Biochemist: The target is a carboxypeptidase regulatory-like domain-containing protein from Bacteroidota, possibly just one domain of it: MFLLLISCGSKPNDFYQGLVMDKNGNLIENVSIFEEYDTENRLKTNKKGYFKLNRTSDRIQSLVFVKEGFKTDTIPTVWAQHGEKLNYQFIKNDTTVVRLKTVKSK

The starting binder is a 118-residue nanobody: QVQLVESGGGLVQPGGSLRLSCAASGFSLRLALMNWYRQVPGQGLEWVTSISQGGLTNYADSVKGRFTVSRDNPKSTVSLQMNSLKPEDTGVYYCMAFGVDPDGSMHWGQGTQVTVSS

Co-folded model of the target and the binder:
């Protein structure tokens, strides 16, 4: 596990936001989204596949995306490339698009 | 009033290129996630690409490496450069804006026809 605590990029907002779709661009309602380490902080995407999840801490953590029929995905909100500045997603003024993969069983 | 108008479609041979443009009015382009969708004959509406307010791009697997989306906020335009076109790219291409309204409404253009055929 490699943890980078130094920030040189844009500051995150008080909330995460994004759009959730399948591989074909169909927007996905009722995707459950929660913070990886603060799992009680969660909500579901609306009819347009949109979510806006308030942050509960300054901790760097991923978001978990859960919907029956789709593979669960855990997506970093911040990542670092070899000592370079941090890259942020799901931020207030920069909508992140999440593409979930279907579970192909039955 | 939010308005999106696509242009630049046409007939092109396989392997050719086209550049689509989406002219936006009635809102500040910098506020929106901008998207391209296409309606392919015999298939439903298919997402092609998105460009975020901050310039982050995402592409459908079928177009990655061949298509490039860009935005010019001062000119209120979004462009889609389409290279190495294939017959499968034939369809009506729509521009869509998200994030203009607080309720999550999506605003669509009327579309521009792209035909890739010998």
């Amino acid at each position: 596990m490699f943890l980078l605590l130094i920030s040189c990029g844009s500051k995150p907002n008080d909330f995460y936001q994004g759009l959730v779709m399948d591989k074909n661009g169909n927007l996905i309602e009722n995707v459950s989204i929660f913070e990886e380490y603060d799992t009680e902080n969660r909500l579901k995407t609306n009819k347009k596949g949109y979510f806006k999840l308030n942050r509960t801490s300054d901790r760097i953590q991923s978001l978990v995306f859960v919907k029956e029929g789709f593979k669960t995905d855990t997506i970093p909100t911040v990542w670092a490339q070899h000592g370079e500045k941090l890259n942020y997603q799901f931020i207030k003024n920069d909508t992140t698009v999440v593409r979930l993969k279907t579970v192909k069983s039955k | 009033q939010v308005q999106l108008v696509e242009s630049g479609g046409g007939l092109v041979q396989p392997g050719g290129s086209l550049r689509l443009s989406c002219a936006a009015s009635g809102f500040s382009l910098r506020l929106a996630l901008m998207n391209w969708y296409r309606q392919v004959p015999g298939q439903g509406l298919e997402w092609v690409t998105s460009i975020s307010q901050g310039g982050l791009t995402n592409y459908a697997d079928s177009v990655k490496g061949r298509f490039t989306v860009s935005r010019d906020n001062p000119k209120s335009t979004v462009s889609l450069q389409m290279n190495s076109l294939k017959p499968e790219d034939t369809g009506v291409y729509y521009c869509m804006a998200f994030g203009v309204d607080p309720d999550g409404s999506m605003h669509w253009g009327q579309g521009t026809q792209v035909t890739v055929s010998s």

How does it sit on the target?

Structural biologist: Nothing here is measured; the structures and every effect on binding are computed predictions. Numbering runs sequentially along each chain, not by an antibody scheme.

The binder lays hydrophobic side chains across the target's strands and nearby loops. L33 in CDR1 rests on target L19, T95 and V97. In CDR3, F98 meets target L19 and Y50, and M106 meets target L27. CDR2 is more polar: S52 and the G54 backbone hydrogen-bond to target D94, and Q53 to target T95.

The framework takes part too. W47 covers target M21, G25 and R99 and shares a backbone hydrogen bond with target N24. Target R99 also hydrogen-bonds to the backbone of binder Y59 and forms a salt bridge with binder D61.

Biochemist: Each trial modifies the best design so far, the parent. What do Q53R and G54D, both in CDR2, do to affinity?

Structural biologist: They sharply reduce predicted affinity. Q53 and G54 hold the target's D94 and T95, whereas the variant has no reliable pose. An aspartate beside target D94 might be repelled, and arginine might not reproduce glutamine's hydrogen bonds, but the effects cannot be separated. The starting design stays the parent.

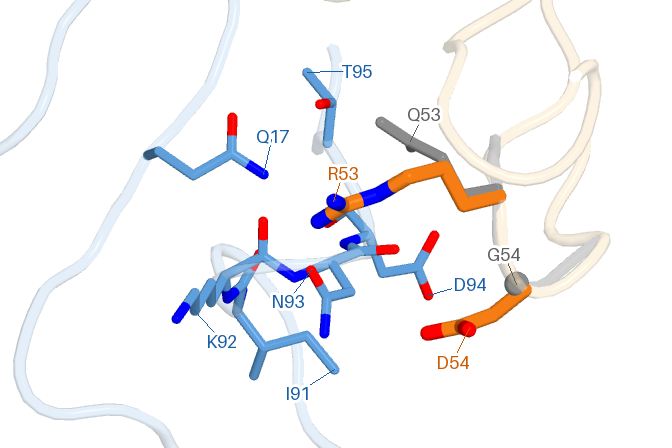
Q53R and G54D laid onto the parent's pose near target N93, D94 and T95, with old side chains gray, new ones orange and target residues blue. In every panel, a dashed line is a polar contact in that particular model; the discussion ignores those that don't recur across predictions.

Biochemist: What is the impact of S50Y, in CDR2, on binding strength?

Structural biologist: Modelled binding strength falls steeply, so serine stays. S50 only grazes target V97, and with tyrosine the binder cannot be placed with confidence. There may be too little room for an aromatic ring.

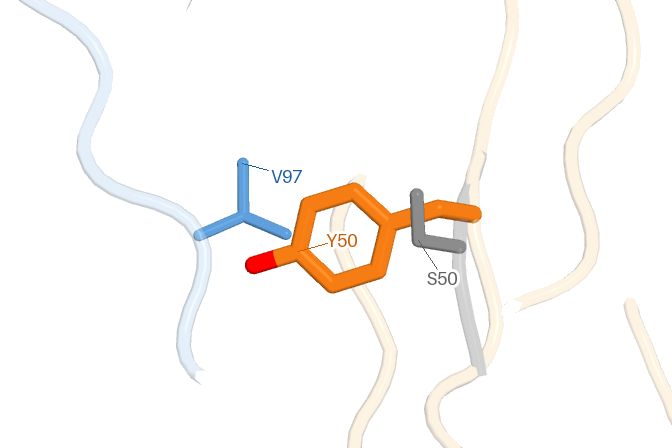
S50Y with target V97.

Biochemist: Does G104V, in CDR3, reduce affinity?

Structural biologist: No, it raises predicted affinity. Glycine merely brushes target K48. Valine packs against target K48 and Y50, its backbone hydrogen-bonds to that lysine, and the pose shifts. The tyrosine ring and the lysine's hydrocarbon stem plausibly give a small hydrophobic side chain a surface to cover. This variant becomes the parent.

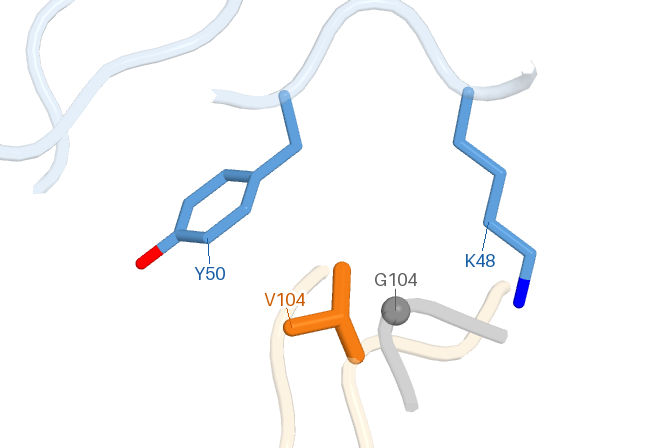
G104V with target K48 and Y50.

Biochemist: Tell me plainly whether V104N with M106W, both in CDR3, helps or harms binding.

Structural biologist: It harms predicted binding, and the pair is dropped. N104 keeps the backbone bond to target K48 and the contact with target Y50, but stops packing against the lysine. W106 lies against target L27 and K48, which M106 only skims in this parent. The pose shifts, and binder D103 gains a backbone hydrogen bond to target K48. So added contacts need not mean improvement. Partly burying a polar asparagine may be costly, though either substitution could be responsible.

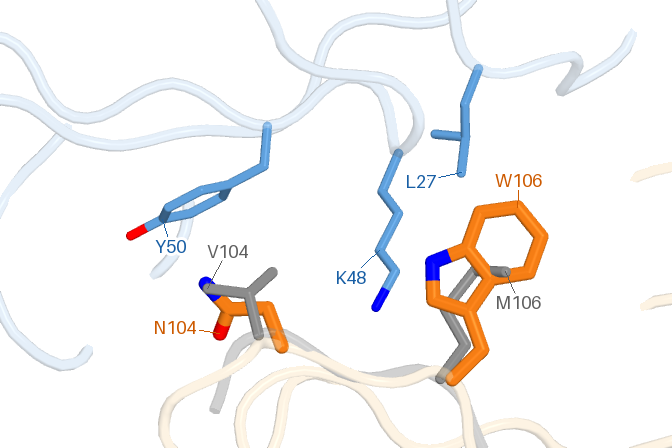
V104N and M106W with target L27, K48 and Y50.

Biochemist: Briefly: G54H, in CDR2, and binding?

Structural biologist: It badly impairs modelled binding, so the parent stands. The glycine backbone bonds to target D94, while the histidine variant has no dependable pose. Perhaps the ring fits poorly against that target loop.

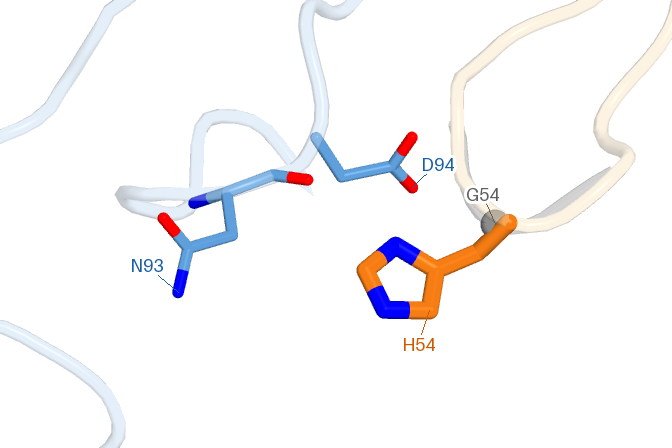
G54H with target N93 and D94.

Biochemist: What do S50R in CDR2 and F98E in CDR3 do to affinity?

Structural biologist: They greatly reduce expected affinity, and neither is kept. In the parent, S50 lightly touches target V97, and F98 sits against target L19, K48 and Y50. No convincing pose emerges for the variant. Both substitutions bring charge to a largely hydrophobic surface, where shedding water is probably expensive, even with a target lysine near the glutamate.

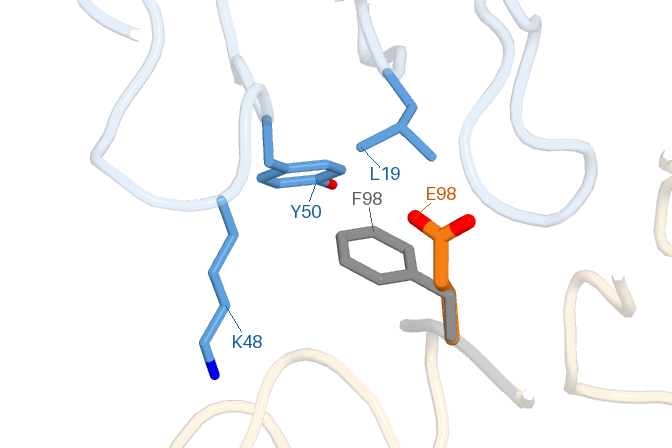
F98E laid onto the parent's pose, with target L19, K48 and Y50.

Biochemist: How does L33P in CDR1, together with F98L, affect binding strength?

Structural biologist: Predicted strength drops a long way, leaving the parent in place. Its L33 covers target T95 and V97, and its F98 covers target L19, K48 and Y50; the variant's placement is uncertain. Proline could distort the backbone, and leucine lacks phenylalanine's flat face, but this trial cannot apportion the loss.

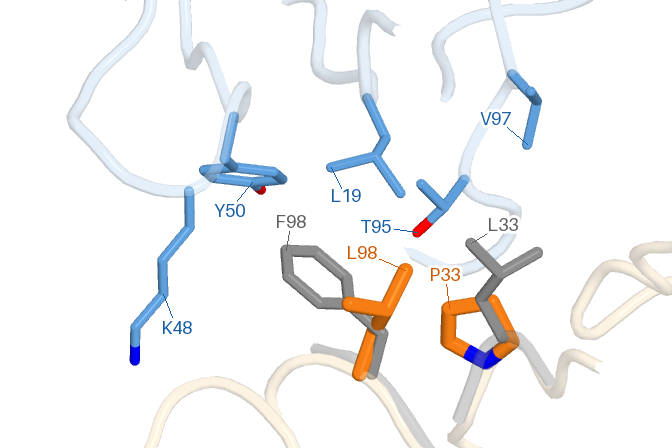
F98L and L33P laid onto the parent's pose, with target L19, K48, Y50, T95 and V97.

Biochemist: Does L33V alone reduce affinity?

Structural biologist: Yes, predicted affinity is much lower, so leucine stays. Valine still meets target T95 but loses target V97. The pose shifts, and binder V104 loses its backbone bond to target K48. Being hydrophobic seems insufficient here: valine is shorter and branches nearer the backbone, and the altered fit appears to disturb CDR3 as well.

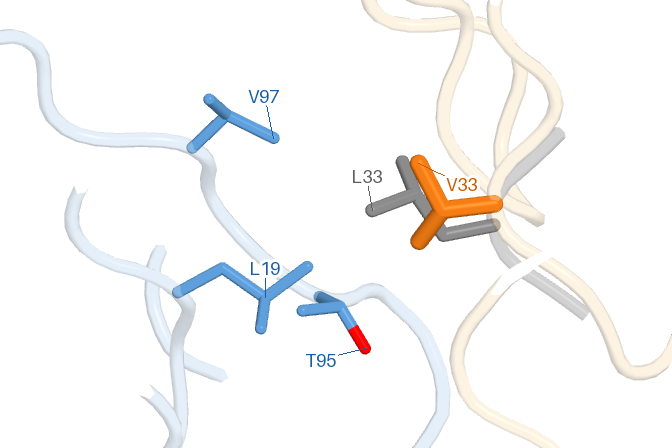
L33V with target L19, T95 and V97.

Biochemist: Do G54K in CDR2 and M106I in CDR3 help or harm binding?

Structural biologist: They help predicted binding greatly. K54 retains the backbone hydrogen bond to target D94 and now packs against it too. I106 settles against target K48, where methionine only skims target L27 and K48.

A flexible, positive lysine may suit the acidic neighbor in a way histidine does not, although no salt bridge is modelled. Isoleucine may fit the target lysine's stem more snugly. Neither substitution can take the credit alone, and both join V104 in the new parent.

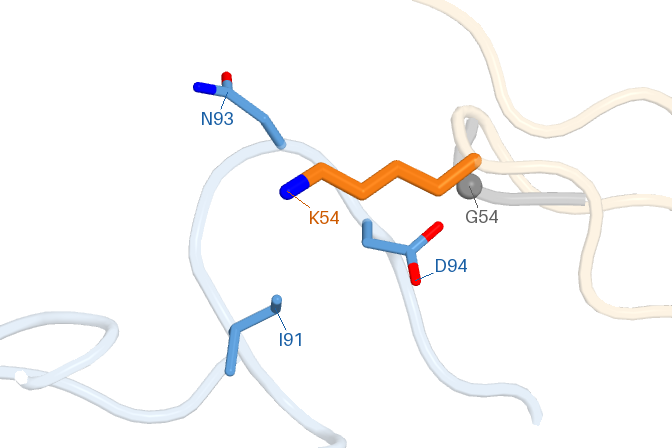
G54K with target I91, N93 and D94.

Biochemist: Briefly: F98L by itself, and binding?

Structural biologist: It severely impairs computed binding and is not kept. F98 spans target L19 and Y50, while leucine contacts target L19 and M21, giving up the tyrosine. That suggests the aromatic ring's reach to target Y50 matters more than hydrophobicity alone.

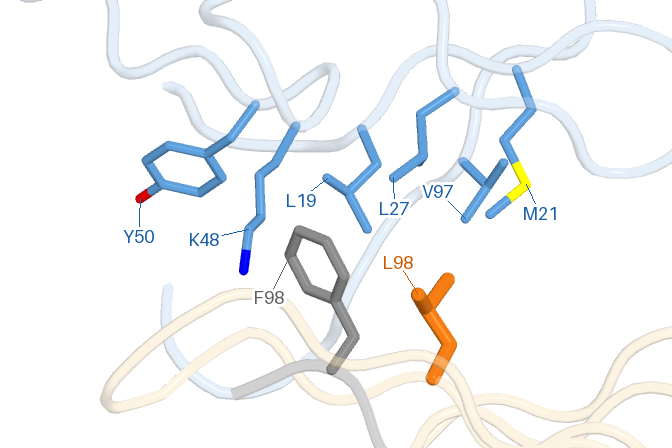
F98L with target L19, M21 and Y50 among the surrounding residues.

Biochemist: What does S105T, in CDR3, do to affinity?

Structural biologist: It leaves predicted affinity about the same. Serine and threonine both just graze target K48, so the added methyl group apparently finds little to do. The parent keeps serine.

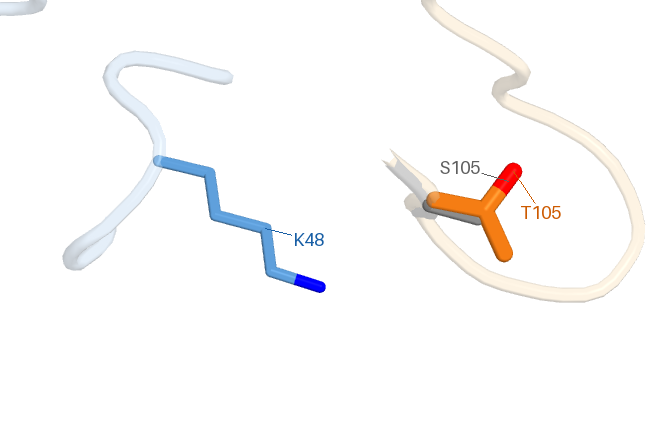
S105T with target K48.

Biochemist: What is the impact of S52R in CDR2, with F98R, on binding strength?

Structural biologist: Modelled strength decreases sharply, and the pair is discarded. S52 hydrogen-bonds to target D94, but R52 makes no lasting contact. R98 leaves target L19 and Y50 and only brushes target A80 and G83, with the binder in a different pose. Either substitution could disrupt the original fit. Putting an arginine near an aspartate does not ensure a salt bridge.

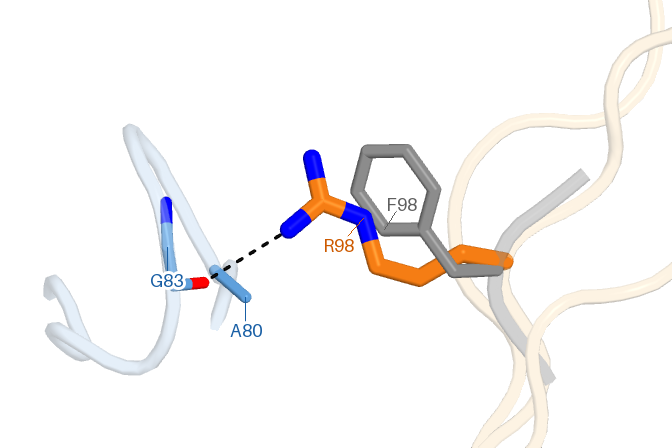
F98R with target A80 and G83, the parent laid onto the new pose.

Biochemist: Does L56V, in CDR2, reduce affinity?

Structural biologist: Yes, the predicted reduction is large, so the parent stands. L56 has no stable contact with the target, yet the valine variant lacks a reliable pose. The contacts do not explain this. Leucine might support the shape of CDR2.

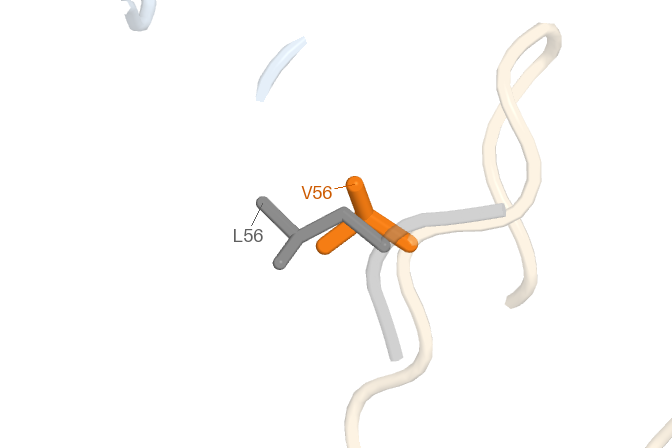
L56V, with no target residue close enough to draw.

Biochemist: Does L56V combined with S105T help or harm?

Structural biologist: It greatly harms predicted binding and is also dropped. V56 now grazes target D94, and T105, like serine, grazes target K48. The pose shifts, so that binder V100 loses its packing against target Y50, and binder V104 its packing against target K48. The single substitutions point to L56V as the likely cause.

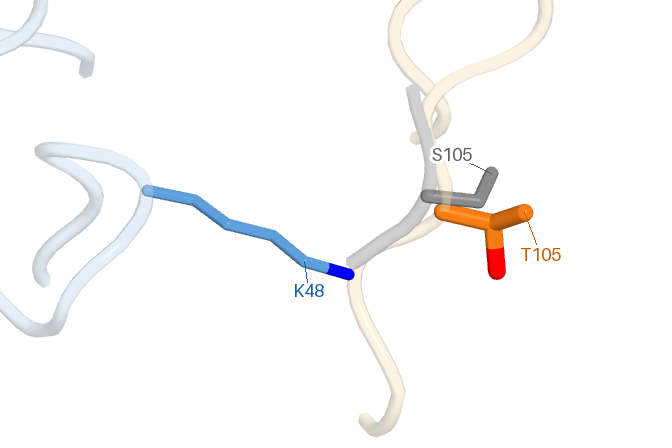
S105T with target K48.

Biochemist: Briefly: P102E, in CDR3, and binding?

Structural biologist: No appreciable effect is predicted. Neither proline nor glutamate holds a contact with the target, so the new charge may simply face solvent. The parent is unchanged.

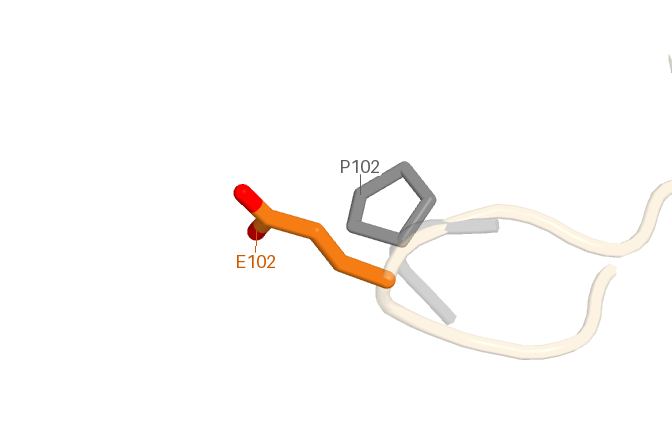
P102E, with no target residue close enough to draw.

Biochemist: What do P102E and S105T together do to affinity?

Structural biologist: They leave expected affinity roughly where it is. Binder position 102 still makes no sustained contact, and 105 still only brushes target K48. That agrees with each substitution alone, and neither is carried forward.

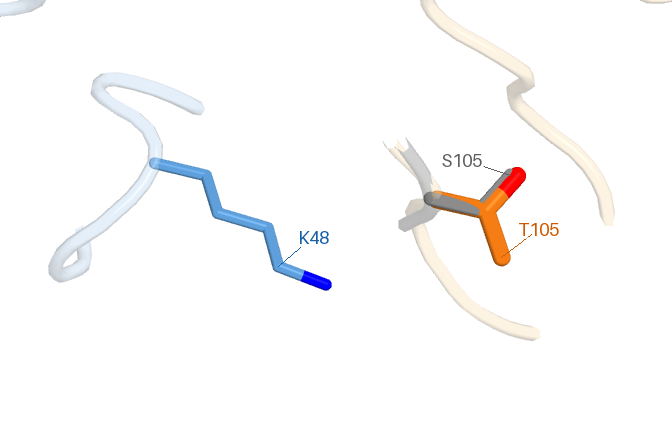
S105T beside target K48.

Biochemist: How does S28A in CDR1, with L56V, affect binding strength?

Structural biologist: Computed strength falls steeply, so neither is adopted. Neither position steadily touches the target in the parent, and the variant cannot be placed reliably, so contacts offer no explanation. L56V is damaging enough alone to account for it; the effect of S28A itself is unknown.

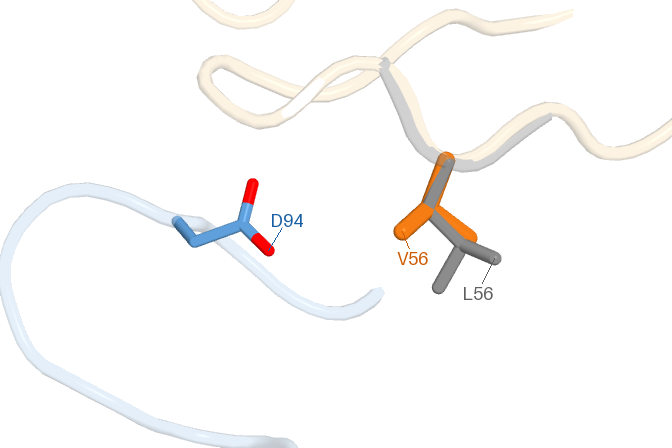
L56V laid onto the parent's pose, with target D94.

Biochemist: Do L33I in CDR1 and G55P in CDR2 reduce affinity?

Structural biologist: Yes, predicted affinity is far lower, and the parent stays. Its L33 lies against target L19, T95 and V97, and its G55 just touches target D94. The variant has no trustworthy pose. Isoleucine's earlier branch could spoil the packing, or proline could forbid a turn that glycine allows; this trial cannot tell which.

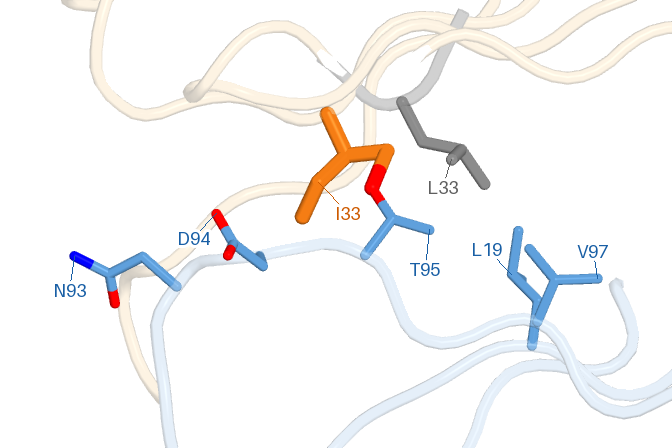
L33I with target L19, N93, D94, T95 and V97.

Biochemist: Which design is best overall?

Structural biologist: The one carrying G54K, G104V and M106I, which has a confidently modelled interface and is predicted to bind far better than the start: QVQLVESGGGLVQPGGSLRLSCAASGFSLRLALMNWYRQVPGQGLEWVTSISQKGLTNYADSVKGRFTVSRDNPKSTVSLQMNSLKPEDTGVYYCMAFGVDPDVSIHWGQGTQVTVSS

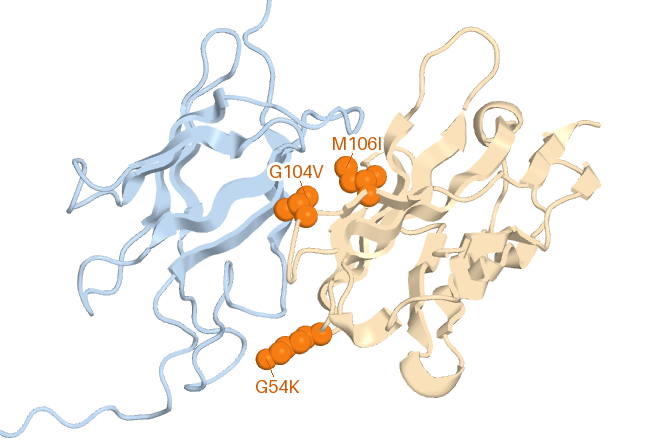
The whole final complex, with the target pale blue, the binder pale orange and side chains that differ from the start as orange spheres.

Biochemist: So what does this target want from a binder?

Structural biologist: The predictions favor closely fitted hydrophobic packing beside a polar grip on the target's D94 loop. For the packing, they prefer leucine at binder position 33, over target L19, T95 and V97, and phenylalanine at binder 98, between target L19 and Y50. Compact hydrophobic side chains in CDR3, namely V100, V104 and I106, cover the target's K48 and Y50 patch.

For the grip, binder S52, Q53 and K54 supply hydrogen bonds around target D94 and T95, though the benefit of K54 is seen only together with I106. The framework completes the interface, with Y37 at target G25, W47 at target M21, N24, G25 and R99, and Y59 at target R99. No trial varies those positions.

The predictions argue against valine at binder 33, leucine at 98, tyrosine at 50 and histidine at 54. Pairs that put charge at 50, 52, 53 or 98, or proline at 33 or 55, also fare badly. Binder positions 102 and 105 tolerate the substitutions tried, without gain, but L56 is best kept even though it has no steady contact with the target.